# Fitting an antibody to a bacterial SAP domain protein

The surface this antibody covers is a patch of helices and loops on a bacterial SAP domain-containing protein. It offers aromatic rings and a leucine to pack against, lysines along its edges, and backbone groups open to hydrogen bonding. The binder is an Fv, the paired variable domains of a heavy and a light chain, with residues numbered sequentially along each chain.

Target sequence: MLESRPEFKDIKSFEEFNKYYWYREELSKVCKSLGLEYRGTKKELNYIIEEYFKGNKIKKIFKE

Starting design: VH: QVQLVQSGAEVKKPGSSVKVSCKASGGISDIFGIGWVRQAPGQGLEWMGVIYLDIGRADYPQRFQGRVTITADESTATAYMELRSLRSDDTAVYYCARIRQDESGNQTLDYWGQGTLVTVSS VL: DIQMTQSPSSLSASVGDRVTITCRASDMISNDLNWYQHKPGEAPKLLIYSASSLQTGVPSRFSGSGSGTDFTLTINNLQPEDFATYYCQQYYGRYWSFGGGTKVEIK

In silico complex, binder last:
């Protein structure tokens, strides 16, 4: 890798996002900051972020 | 209490830019996001975009992509909306509003600035 | 993007009347719909959030109903201060949008 990972705020697509490694804790912070569901597995949080880039907001996956 | 105070009215020429400020006098630290809405004379409300304050990400609808930049400065508790390449049909009142998110995930524009009239005339 | 269509665009009514305003979304938006009141010379004011929840400080004569694509704002016992334009607004998608507005005029 010739460059470090860009800040999430500067990433323009899920394809770009998906070029980098993200810890679950980082995925959770991104989701929470965008008003999305932020509790869940790494797989679930990646799905939520993919949907965000498509224009869809997933605010709740789990019951209280 | 959150109070949103906007900068004063502006008169601009076509092709120029305008930057409207929105100061949160109660501080910005517990504000989820700041949205921007405009209303041209005789028209309805139009969504211009948002900045999510914790992460610093701004989202703009496609019609404003490339012309608008929404930013925030936490140290001065101020959000900004810059609209470039102004046209006469950008004449409008521009509002900032607090985006409130509650524990159920409801998102509202629950408190609004007083509005800033921007007049674009040749 | 999700388009919101309000109906009617304007109406006239008398004090004491029951007024109904409708809003239709171009796509399913669950309950992610707010209603705002906008009077000339003032900033818009939140009335209803999440389709049917009354905002604090808003008179109980205002109510909202609906889900999915079809939503209704009802004003019972219309008062002179209710003269305004009313807007629905969806927050379901990443990009928000408003309805075209309904102007309520008091006879």
């Amino acid at each position: 890798m010739l460059e470090s990972r860009p800040e999430f705020k500067d990433i323009k697509s899920f394809e770009e996002f998906n070029k980098y490694y993200w810890y679950r804790e980082e995925l959770s912070k991104v989701c929470k900051s965008l008003g999305l569901e932020y509790r869940g597995t790494k797989k679930e949080l990646n799905y939520i972020i993919e949907e965000y880039f498509k224009g869809n907001k997933i605010k709740k996956i789990f019951k209280e | 209490q959150v109070q949103l105070v906007q900068s004063g009215a502006e008169v601009k020429k076509p092709g120029s830019s305008v930057k409207v400020s929105c100061k949160a006098s109660g501080g910005i630290s517990d504000i989820f996001g700041i949205g921007w809405v405009r209303q041209a004379p005789g028209q309805g409300l139009e969504w211009m975009g948002v900045i999510y304050l914790d992460i610093g990400r701004a989202d703009y609808p496609q019609r404003f992509q490339g012309r608008v930049t929404i930013t925030a400065d936490e140290s001065t508790a101020t959000a900004y909306m810059e609209l470039r390449s102004l046209r006469s049909d950008d004449t409008a009142v521009y509002y900032c509003a607090r985006i409130r998110q509650d524990e159920s995930g409801n998102q509202t524009l629950d408190y609004w600035g007083q509005g800033t009239l921007v007049t674009v005339s040749s | 993007d999700i388009q919101m269509t309000q109906s009617p665009s304007s109406l006239s009514a008398s004090v004491g009347d029951r007024v109904t305003i409708t809003c239709r979304a171009s796509d399913m938006i669950s309950n992610d719909l707010n209603w705002y009141q906008h009077k000339p010379g003032e900033a818009p004011k939140l009335l209803i959030y999440s389709a049917s929840s009354l905002q604090t400080g808003v008179p109980s004569r205002f109510s909202g109903s609906g889900s999915g694509t079809d939503f209704t704002l009802t004003i019972n016992n219309l008062q002179p201060e209710d003269f305004a334009t009313y807007y629905c607004q969806q927050y379901y998608g990443r990009y928000w949008s408003f309805g075209g507005g309904t102007k309520v005029e008091i006879k």

At the start, the heavy chain's CDR-H1 and CDR-H2 loops cover target Phe8, Lys9, Ser33, Leu34, Gly35 and Tyr52. The light chain meets the stretch from target Tyr52 to Lys59, where light-chain Asp32 forms a salt bridge with the lysine. Both the heavy chain and the target have a Tyr52, so watch the labels.

Every structure and outcome here comes from a prediction model, so the effects on binding are plausible estimates rather than measurements. In each round, a script makes one or more swaps in the running best, and they carry forward only if the variant ranks higher.

## Round 1: Heavy-chain 105 and light-chain 94

Phenylalanine goes in place of heavy-chain Gly105, and leucine in place of light-chain Arg94. Predicted binding is stronger, and this becomes the running best.

Gly105, in CDR-H3, has no steady contact, whereas phenylalanine lies across target Gly35 through Tyr38 and Lys59. In CDR-L3, leucine keeps arginine's packing on target Tyr52 and Gly55 but loses its hydrogen bond to the Tyr52 backbone. The pose shifts, adding a hydrogen bond from heavy-chain Arg57 to the target Lys9 backbone and packing between heavy-chain Asp59 and target Tyr52. This round alone cannot say which swap helps.

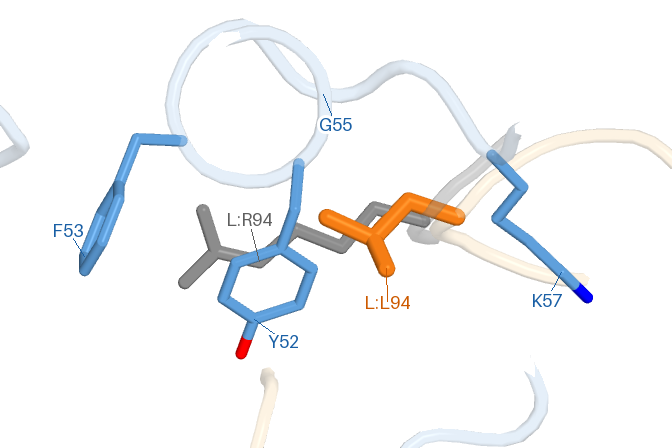
Leucine (new, orange) in place of light-chain Arg94 (old, gray), with target Tyr52, Phe53, Gly55 and Lys57 in blue. Each close-up shows one of several predicted models, with close polar atoms joined by dashes; the description keeps to bonds found in a majority of the models.

## Round 2: Heavy-chain 57

Aspartate in place of heavy-chain Arg57 is expected to hurt badly.

From CDR-H2, arginine hydrogen-bonds to target Tyr52 and the backbone of Phe8, Lys9 and Ile11, while packing on Phe8, Lys9, Leu34 and Tyr52. With aspartate, the model finds no convincing way to dock. A short, negative side chain probably cannot supply either the packing or the hydrogen bonds.

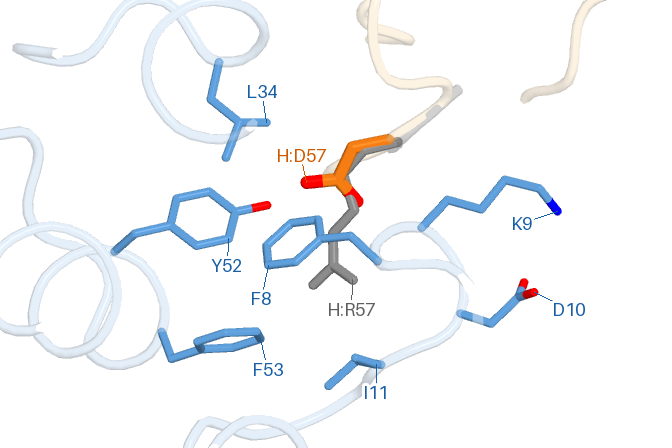
Aspartate in place of heavy-chain Arg57, overlaid on the earlier pose near target Phe8, Lys9 and Ile11.

## Round 3: Heavy-chain 52

With arginine in place of heavy-chain Tyr52, the design ranks far lower.

The CDR-H2 tyrosine rests on target Leu34, and the variant has no reliable pose. A broad ring plausibly covers that greasy side chain better than a flexible, charged one can.

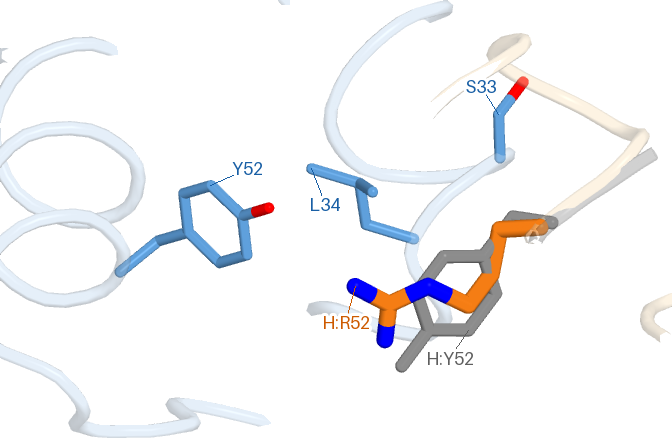
Arginine in place of heavy-chain Tyr52, overlaid on the earlier pose beside target Ser33, Leu34 and Tyr52.

## Round 4: Heavy-chain 57, 101 and 105, light-chain 94

The heavy chain takes glutamine in place of Arg57, glutamate in place of Gln101 and glycine in place of Phe105, with arginine in place of light-chain Leu94. Predicted binding is about the same, so the running best stays.

The antibody, however, docks differently. Gln57 leaves the Phe8 patch for target Tyr21. Glu101 hydrogen-bonds to Tyr21 and forms a salt bridge with target Lys42, which Gly105 only grazes. Arg94 packs on target Tyr23 and pairs with Glu26, though it sits near the like-charged Arg5. This tie says little about the original site.

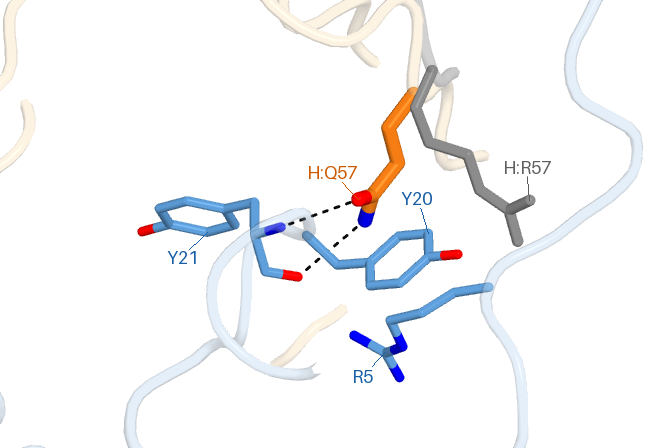
Glutamine in place of heavy-chain Arg57, with the old binder overlaid on the new pose near target Arg5, Tyr20 and Tyr21.

## Round 5: Heavy-chain 54, 55, 59 and 105

The heavy chain gets tyrosine in place of both Asp54 and Ile55, phenylalanine in place of Asp59, and isoleucine in place of Phe105. By the model, it is much less likely to bind.

Asp54 and Asp59 normally hydrogen-bond to target Ser33 and Tyr52, while Ile55 packs on target Phe8, Val30 and Ser33. No dependable pose remains. The new rings may crowd CDR-H2, but the blame cannot be assigned to any one swap.

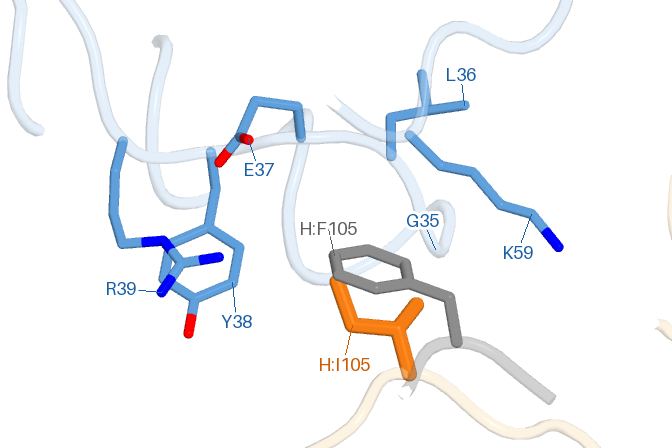
Isoleucine in place of heavy-chain Phe105, with target Gly35 through Arg39 and Lys59.

## Round 6: Heavy-chain 59 and light-chain 94

Tyrosine in place of heavy-chain Asp59, with isoleucine in place of light-chain Leu94, is predicted to destabilize the complex severely.

Both positions leave target Tyr52 as the antibody adopts a different pose. Tyr59 hydrogen-bonds to the backbone of target Arg39, and Ile94 packs on target Tyr38 and Arg39. These contacts appear to be a poor substitute for the old site.

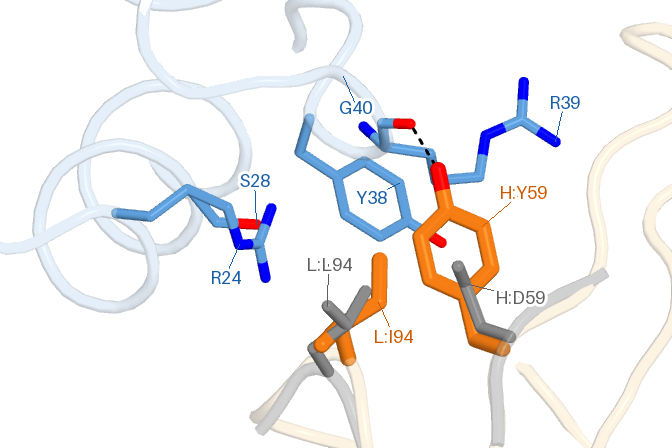
Isoleucine in place of light-chain Leu94 and tyrosine in place of heavy-chain Asp59, with the old binder overlaid on the new pose near target Tyr38 and Arg39.

## Round 7: Heavy-chain 59

Methionine goes in place of heavy-chain Asp59, and predicted binding is far weaker.

Aspartate's carboxylate is a good partner for the hydroxyl of target Tyr52, while methionine accepts hydrogen bonds poorly. The model cannot settle on a pose. Alongside the phenylalanine and tyrosine variants, this suggests that the position wants a compact hydrogen-bond acceptor.

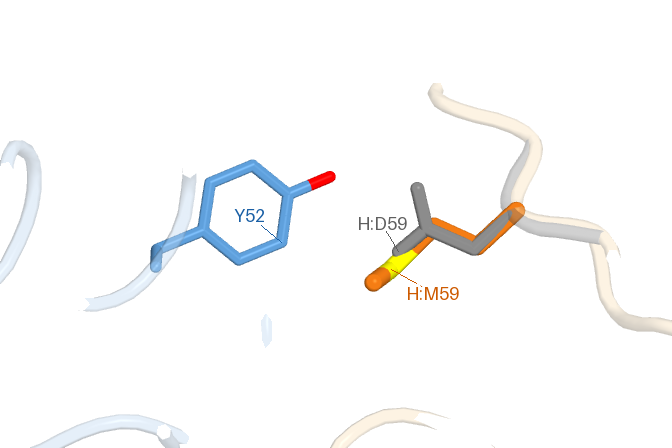
Methionine in place of heavy-chain Asp59, overlaid on the earlier pose beside target Tyr52.

## Round 8: Heavy-chain 55 and 105

Arginine in place of heavy-chain Ile55 and threonine in place of heavy-chain Phe105 rank much lower.

The swaps remove isoleucine's fit against target Phe8, Val30 and Ser33 and the ring over Gly35 through Tyr38, and docking becomes uncertain. Arginine may be too long and polar for isoleucine's niche, though it is not tested alone.

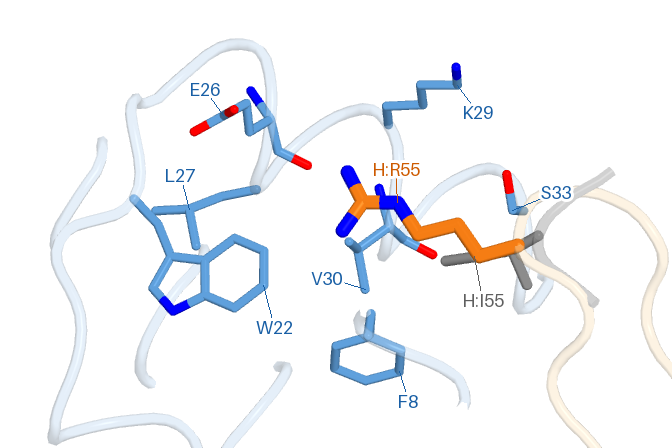
Arginine in place of heavy-chain Ile55, overlaid on the earlier pose near target Phe8, Val30 and Ser33.

## Round 9: Heavy-chain 32, 57 and 105, light-chain 94

The heavy chain takes serine in place of Phe32, valine in place of Arg57 and threonine in place of Phe105, with tryptophan in place of light-chain Leu94. The combination is expected to hurt a great deal.

Phe32, in CDR-H1, covers target Ser33 and Gly35. Shrinking it along with the other heavy-chain residues probably strips away too much packing. With no trustworthy pose, tryptophan's effect is unreadable.

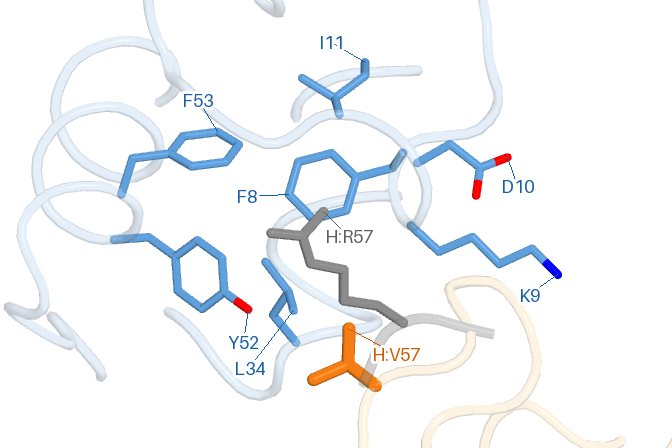
Valine in place of heavy-chain Arg57, with target Phe8, Lys9, Leu34 and Tyr52.

## Round 10: Heavy-chain 57 and light-chain 94

With leucine in place of heavy-chain Arg57 and glutamine in place of light-chain Leu94, predicted binding falls sharply.

Leu57 still packs on target Phe8 and Lys9, but loses Leu34, Tyr52 and arginine's hydrogen bonds. Gln94 keeps target Gly55 but also lets go of Tyr52, as does heavy-chain Asp59, and heavy-chain Phe105 slips off target Gly35. New hydrogen bonds from the light-chain backbone to target Lys57 and Lys59 do not compensate. The loosened hold on target Tyr52 is a likely cause.

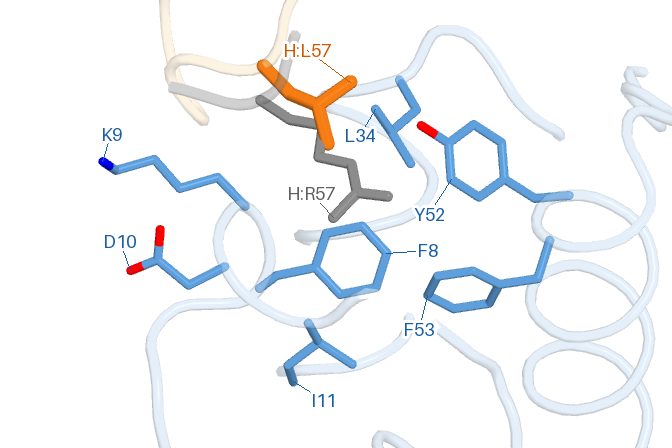
Leucine in place of heavy-chain Arg57, with target Phe8, Lys9, Leu34 and Tyr52.

## Round 11: Heavy-chain 52

Threonine in place of heavy-chain Tyr52 makes binding much less likely, by the model.

Where tyrosine packs on target Leu34, threonine only brushes Ser33 and Leu34. It keeps a hydroxyl but lacks the ring, so both single swaps here point to a need for a broad packing surface.

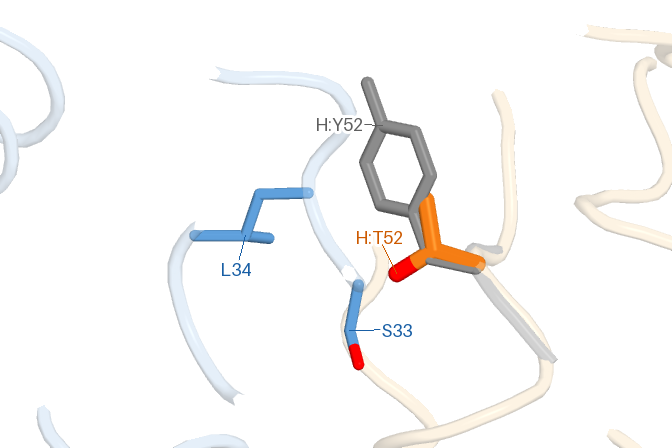
Threonine in place of heavy-chain Tyr52, beside target Ser33 and Leu34.

## Round 12: Heavy-chain 57 and 105, light-chain 92 and 93

The heavy chain gets leucine in place of Arg57 and serine in place of Phe105; the light chain gets tryptophan in place of Tyr92 and glutamate in place of Gly93. The variant ranks far lower.

The original light-chain residues only skim target Lys57. Glutamate could in principle pair with that lysine, but no credible pose emerges to show it. Losing Arg57's contacts may contribute.

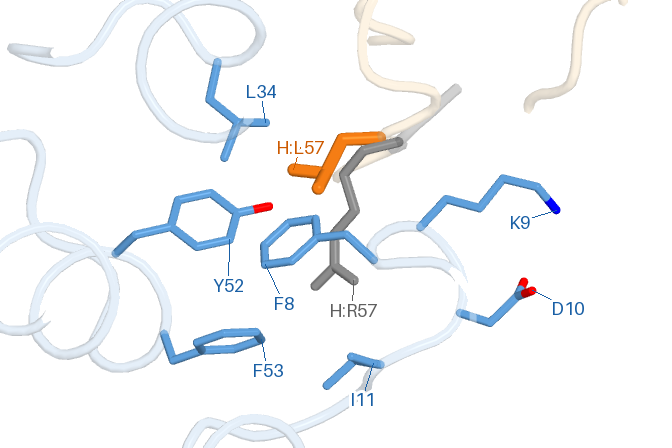
Leucine in place of heavy-chain Arg57, overlaid on the earlier pose near target Phe8, Lys9 and Tyr52.

## Round 13: Heavy-chain 32 and 57

Asparagine in place of heavy-chain Phe32 and leucine in place of heavy-chain Arg57 are predicted to destabilize the complex greatly.

The ring over target Ser33 and Gly35 goes, along with arginine's hydrogen bonds, and the model cannot place the antibody with confidence. Leucine at 57 keeps appearing in poorly ranked variants, but always alongside other swaps.

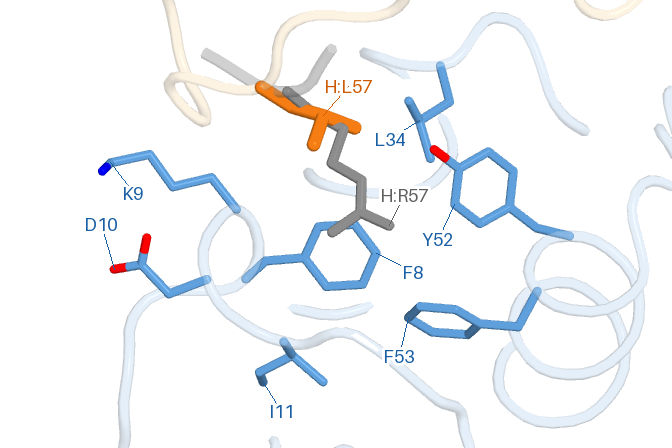
Leucine in place of heavy-chain Arg57, with target Phe8, Ile11, Leu34 and Tyr52.

## Round 14: Heavy-chain 56 and 57

Lysine goes in place of heavy-chain Gly56, and threonine in place of heavy-chain Arg57. Predicted binding is much weaker.

Gly56 lies at the fringe of target Lys9, so a lysine there could bring like charges together. Threonine is probably too short to span target Phe8 and Tyr52. Without a firm pose, both ideas remain inferences.

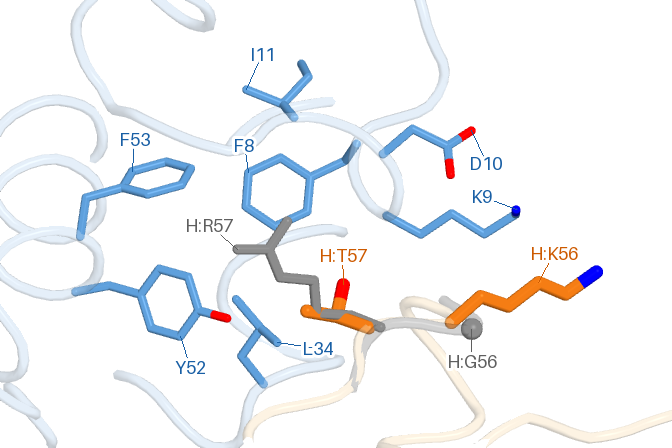
Threonine in place of heavy-chain Arg57 and lysine in place of heavy-chain Gly56, overlaid on the earlier pose near target Phe8 and Lys9.

## Round 15: Heavy-chain 54 and light-chain 94

Alanine in place of heavy-chain Asp54, with threonine in place of light-chain Leu94, is expected to hurt substantially.

Alanine cannot make aspartate's hydrogen bond to target Ser33, and threonine makes only glancing contact where leucine packs on target Tyr52 and Gly55. Heavy-chain Arg57 also loses its bond to the target Lys9 backbone. Both smaller side chains seem to fall short of their partners.

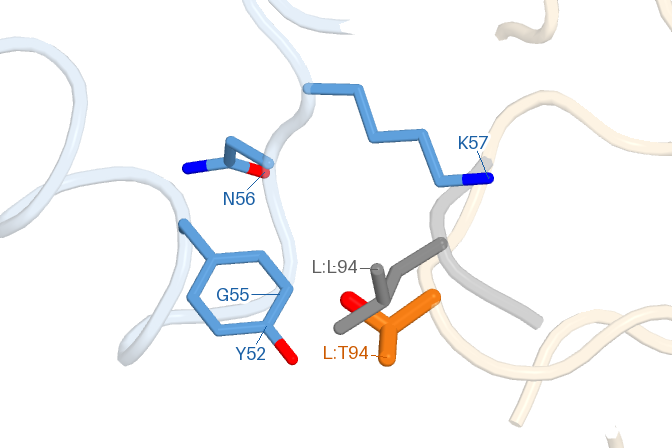
Threonine in place of light-chain Leu94, with target Tyr52, Gly55, Asn56 and Lys57.

## Round 16: Heavy-chain 52, 55 and 57, light-chain 92

The heavy chain takes leucine in place of Tyr52, valine in place of Ile55 and proline in place of Arg57, with threonine in place of light-chain Tyr92. This design is far less likely to bind, by the model.

The CDR-H2 swaps all shrink side chains that cover target Phe8 or Leu34, and proline may also distort the loop. Light-chain Tyr92 has little contact to lose. No well-defined pose results.

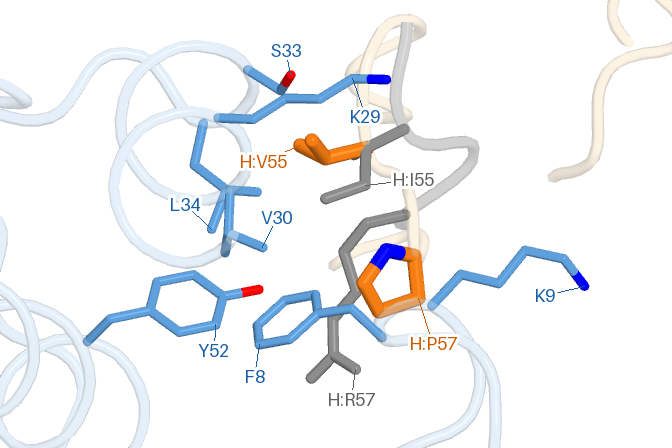
Proline in place of heavy-chain Arg57 and valine in place of heavy-chain Ile55, overlaid on the earlier pose near target Phe8, Val30 and Leu34.

## Round 17: Heavy-chain 105

Glycine in place of heavy-chain Phe105 ranks higher and becomes the running best.

The packing on target Gly35 through Tyr38 disappears, leaving a faint touch on Lys59, so the contacts do not explain the gain. The design now differs from the start only by light-chain Leu94, which suggests that leucine drove the improvement in round 1, despite phenylalanine's impressive-looking contacts.

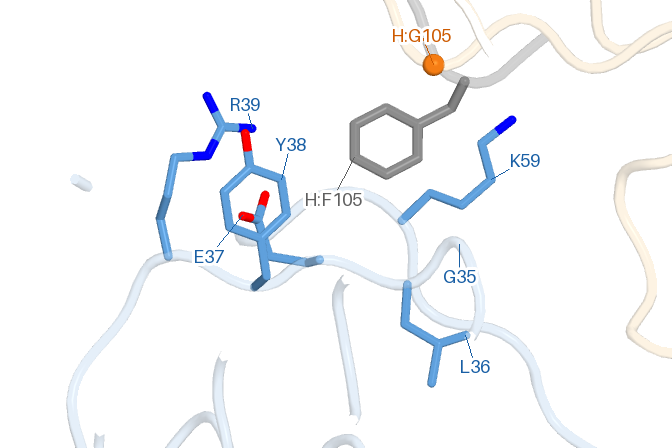
Glycine in place of heavy-chain Phe105, with target Gly35 through Arg39 and Lys59.

## Round 18: Heavy-chain 57 and 101, light-chain 94 and 96

The heavy chain gets phenylalanine in place of Arg57 and tyrosine in place of Gln101; the light chain gets arginine in place of Leu94 and tyrosine in place of Trp96. The set is predicted to stabilize the complex and becomes the running best.

Phe57 gives up arginine's hydrogen bonds but packs on target Phe8, Lys9, Leu34 and Tyr52, a span that leucine misses in round 10. Tyr101 packs on target Gly35, which glutamine only grazes. Arg94 keeps the packing on target Tyr52 and Gly55 and adds hydrogen bonds to the Phe53 and Gly55 backbone. Tyr96, like tryptophan, hardly meets target Lys57.

Nearby, heavy-chain Phe32 and Ile55 gain contact with target Leu34, and the backbone of light-chain Gly93 bonds to target Lys57. Ile55 loses target Val30, and heavy-chain Asp59 loses its packing on target Tyr52. Better coverage of Leu34 may help, but no swap is isolated.

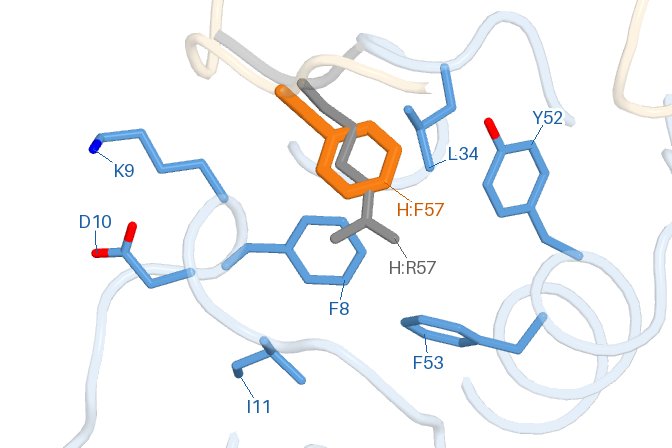
Phenylalanine in place of heavy-chain Arg57, with target Phe8, Lys9, Leu34 and Tyr52.

## What this target wants

The round 18 design is the overall best, ranking far above the start with a confidently predicted interface. Its net changes are heavy-chain Phe57 and Tyr101 and light-chain Tyr96.

Final design: VH: QVQLVQSGAEVKKPGSSVKVSCKASGGISDIFGIGWVRQAPGQGLEWMGVIYLDIGFADYPQRFQGRVTITADESTATAYMELRSLRSDDTAVYYCARIRYDESGNQTLDYWGQGTLVTVSS VL: DIQMTQSPSSLSASVGDRVTITCRASDMISNDLNWYQHKPGEAPKLLIYSASSLQTGVPSRFSGSGSGTDFTLTINNLQPEDFATYYCQQYYGRYYSFGGGTKVEIK

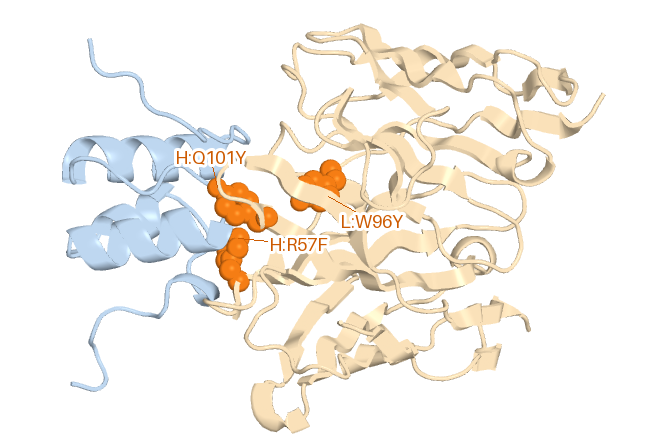
The final complex, with the target pale blue, the binder pale orange and side chains that differ from the start as orange spheres.

The predictions favor an interface built on CDR-H2, with heavy-chain Phe32, Tyr52, Ile55 and Phe57 clustered around target Leu34. Position 57 seems to need a side chain large enough to reach both target Phe8 and Tyr52, as arginine and phenylalanine do. Heavy-chain Asp54 and Asp59 supply compact hydrogen-bond partners for target Ser33 and Tyr52, with the clearest evidence for Asp59.

On the light chain, the predictions favor leucine or arginine at 94, depending on the surrounding residues, packed against target Tyr52 and Gly55. The best design also keeps light-chain Asp32 paired with target Lys59 and the CDR-L3 backbone bonded to target Lys57. In CDR-H3, it has tyrosine at 101 over target Gly35, and glycine ranks above phenylalanine at 105.

The predictions argue against losing the ring at heavy-chain 52, putting aspartate at 57 or putting bulky hydrophobic residues at 59. More tentatively, they disfavor small polar residues at heavy-chain 32 and any combination that loosens the hold on target Tyr52.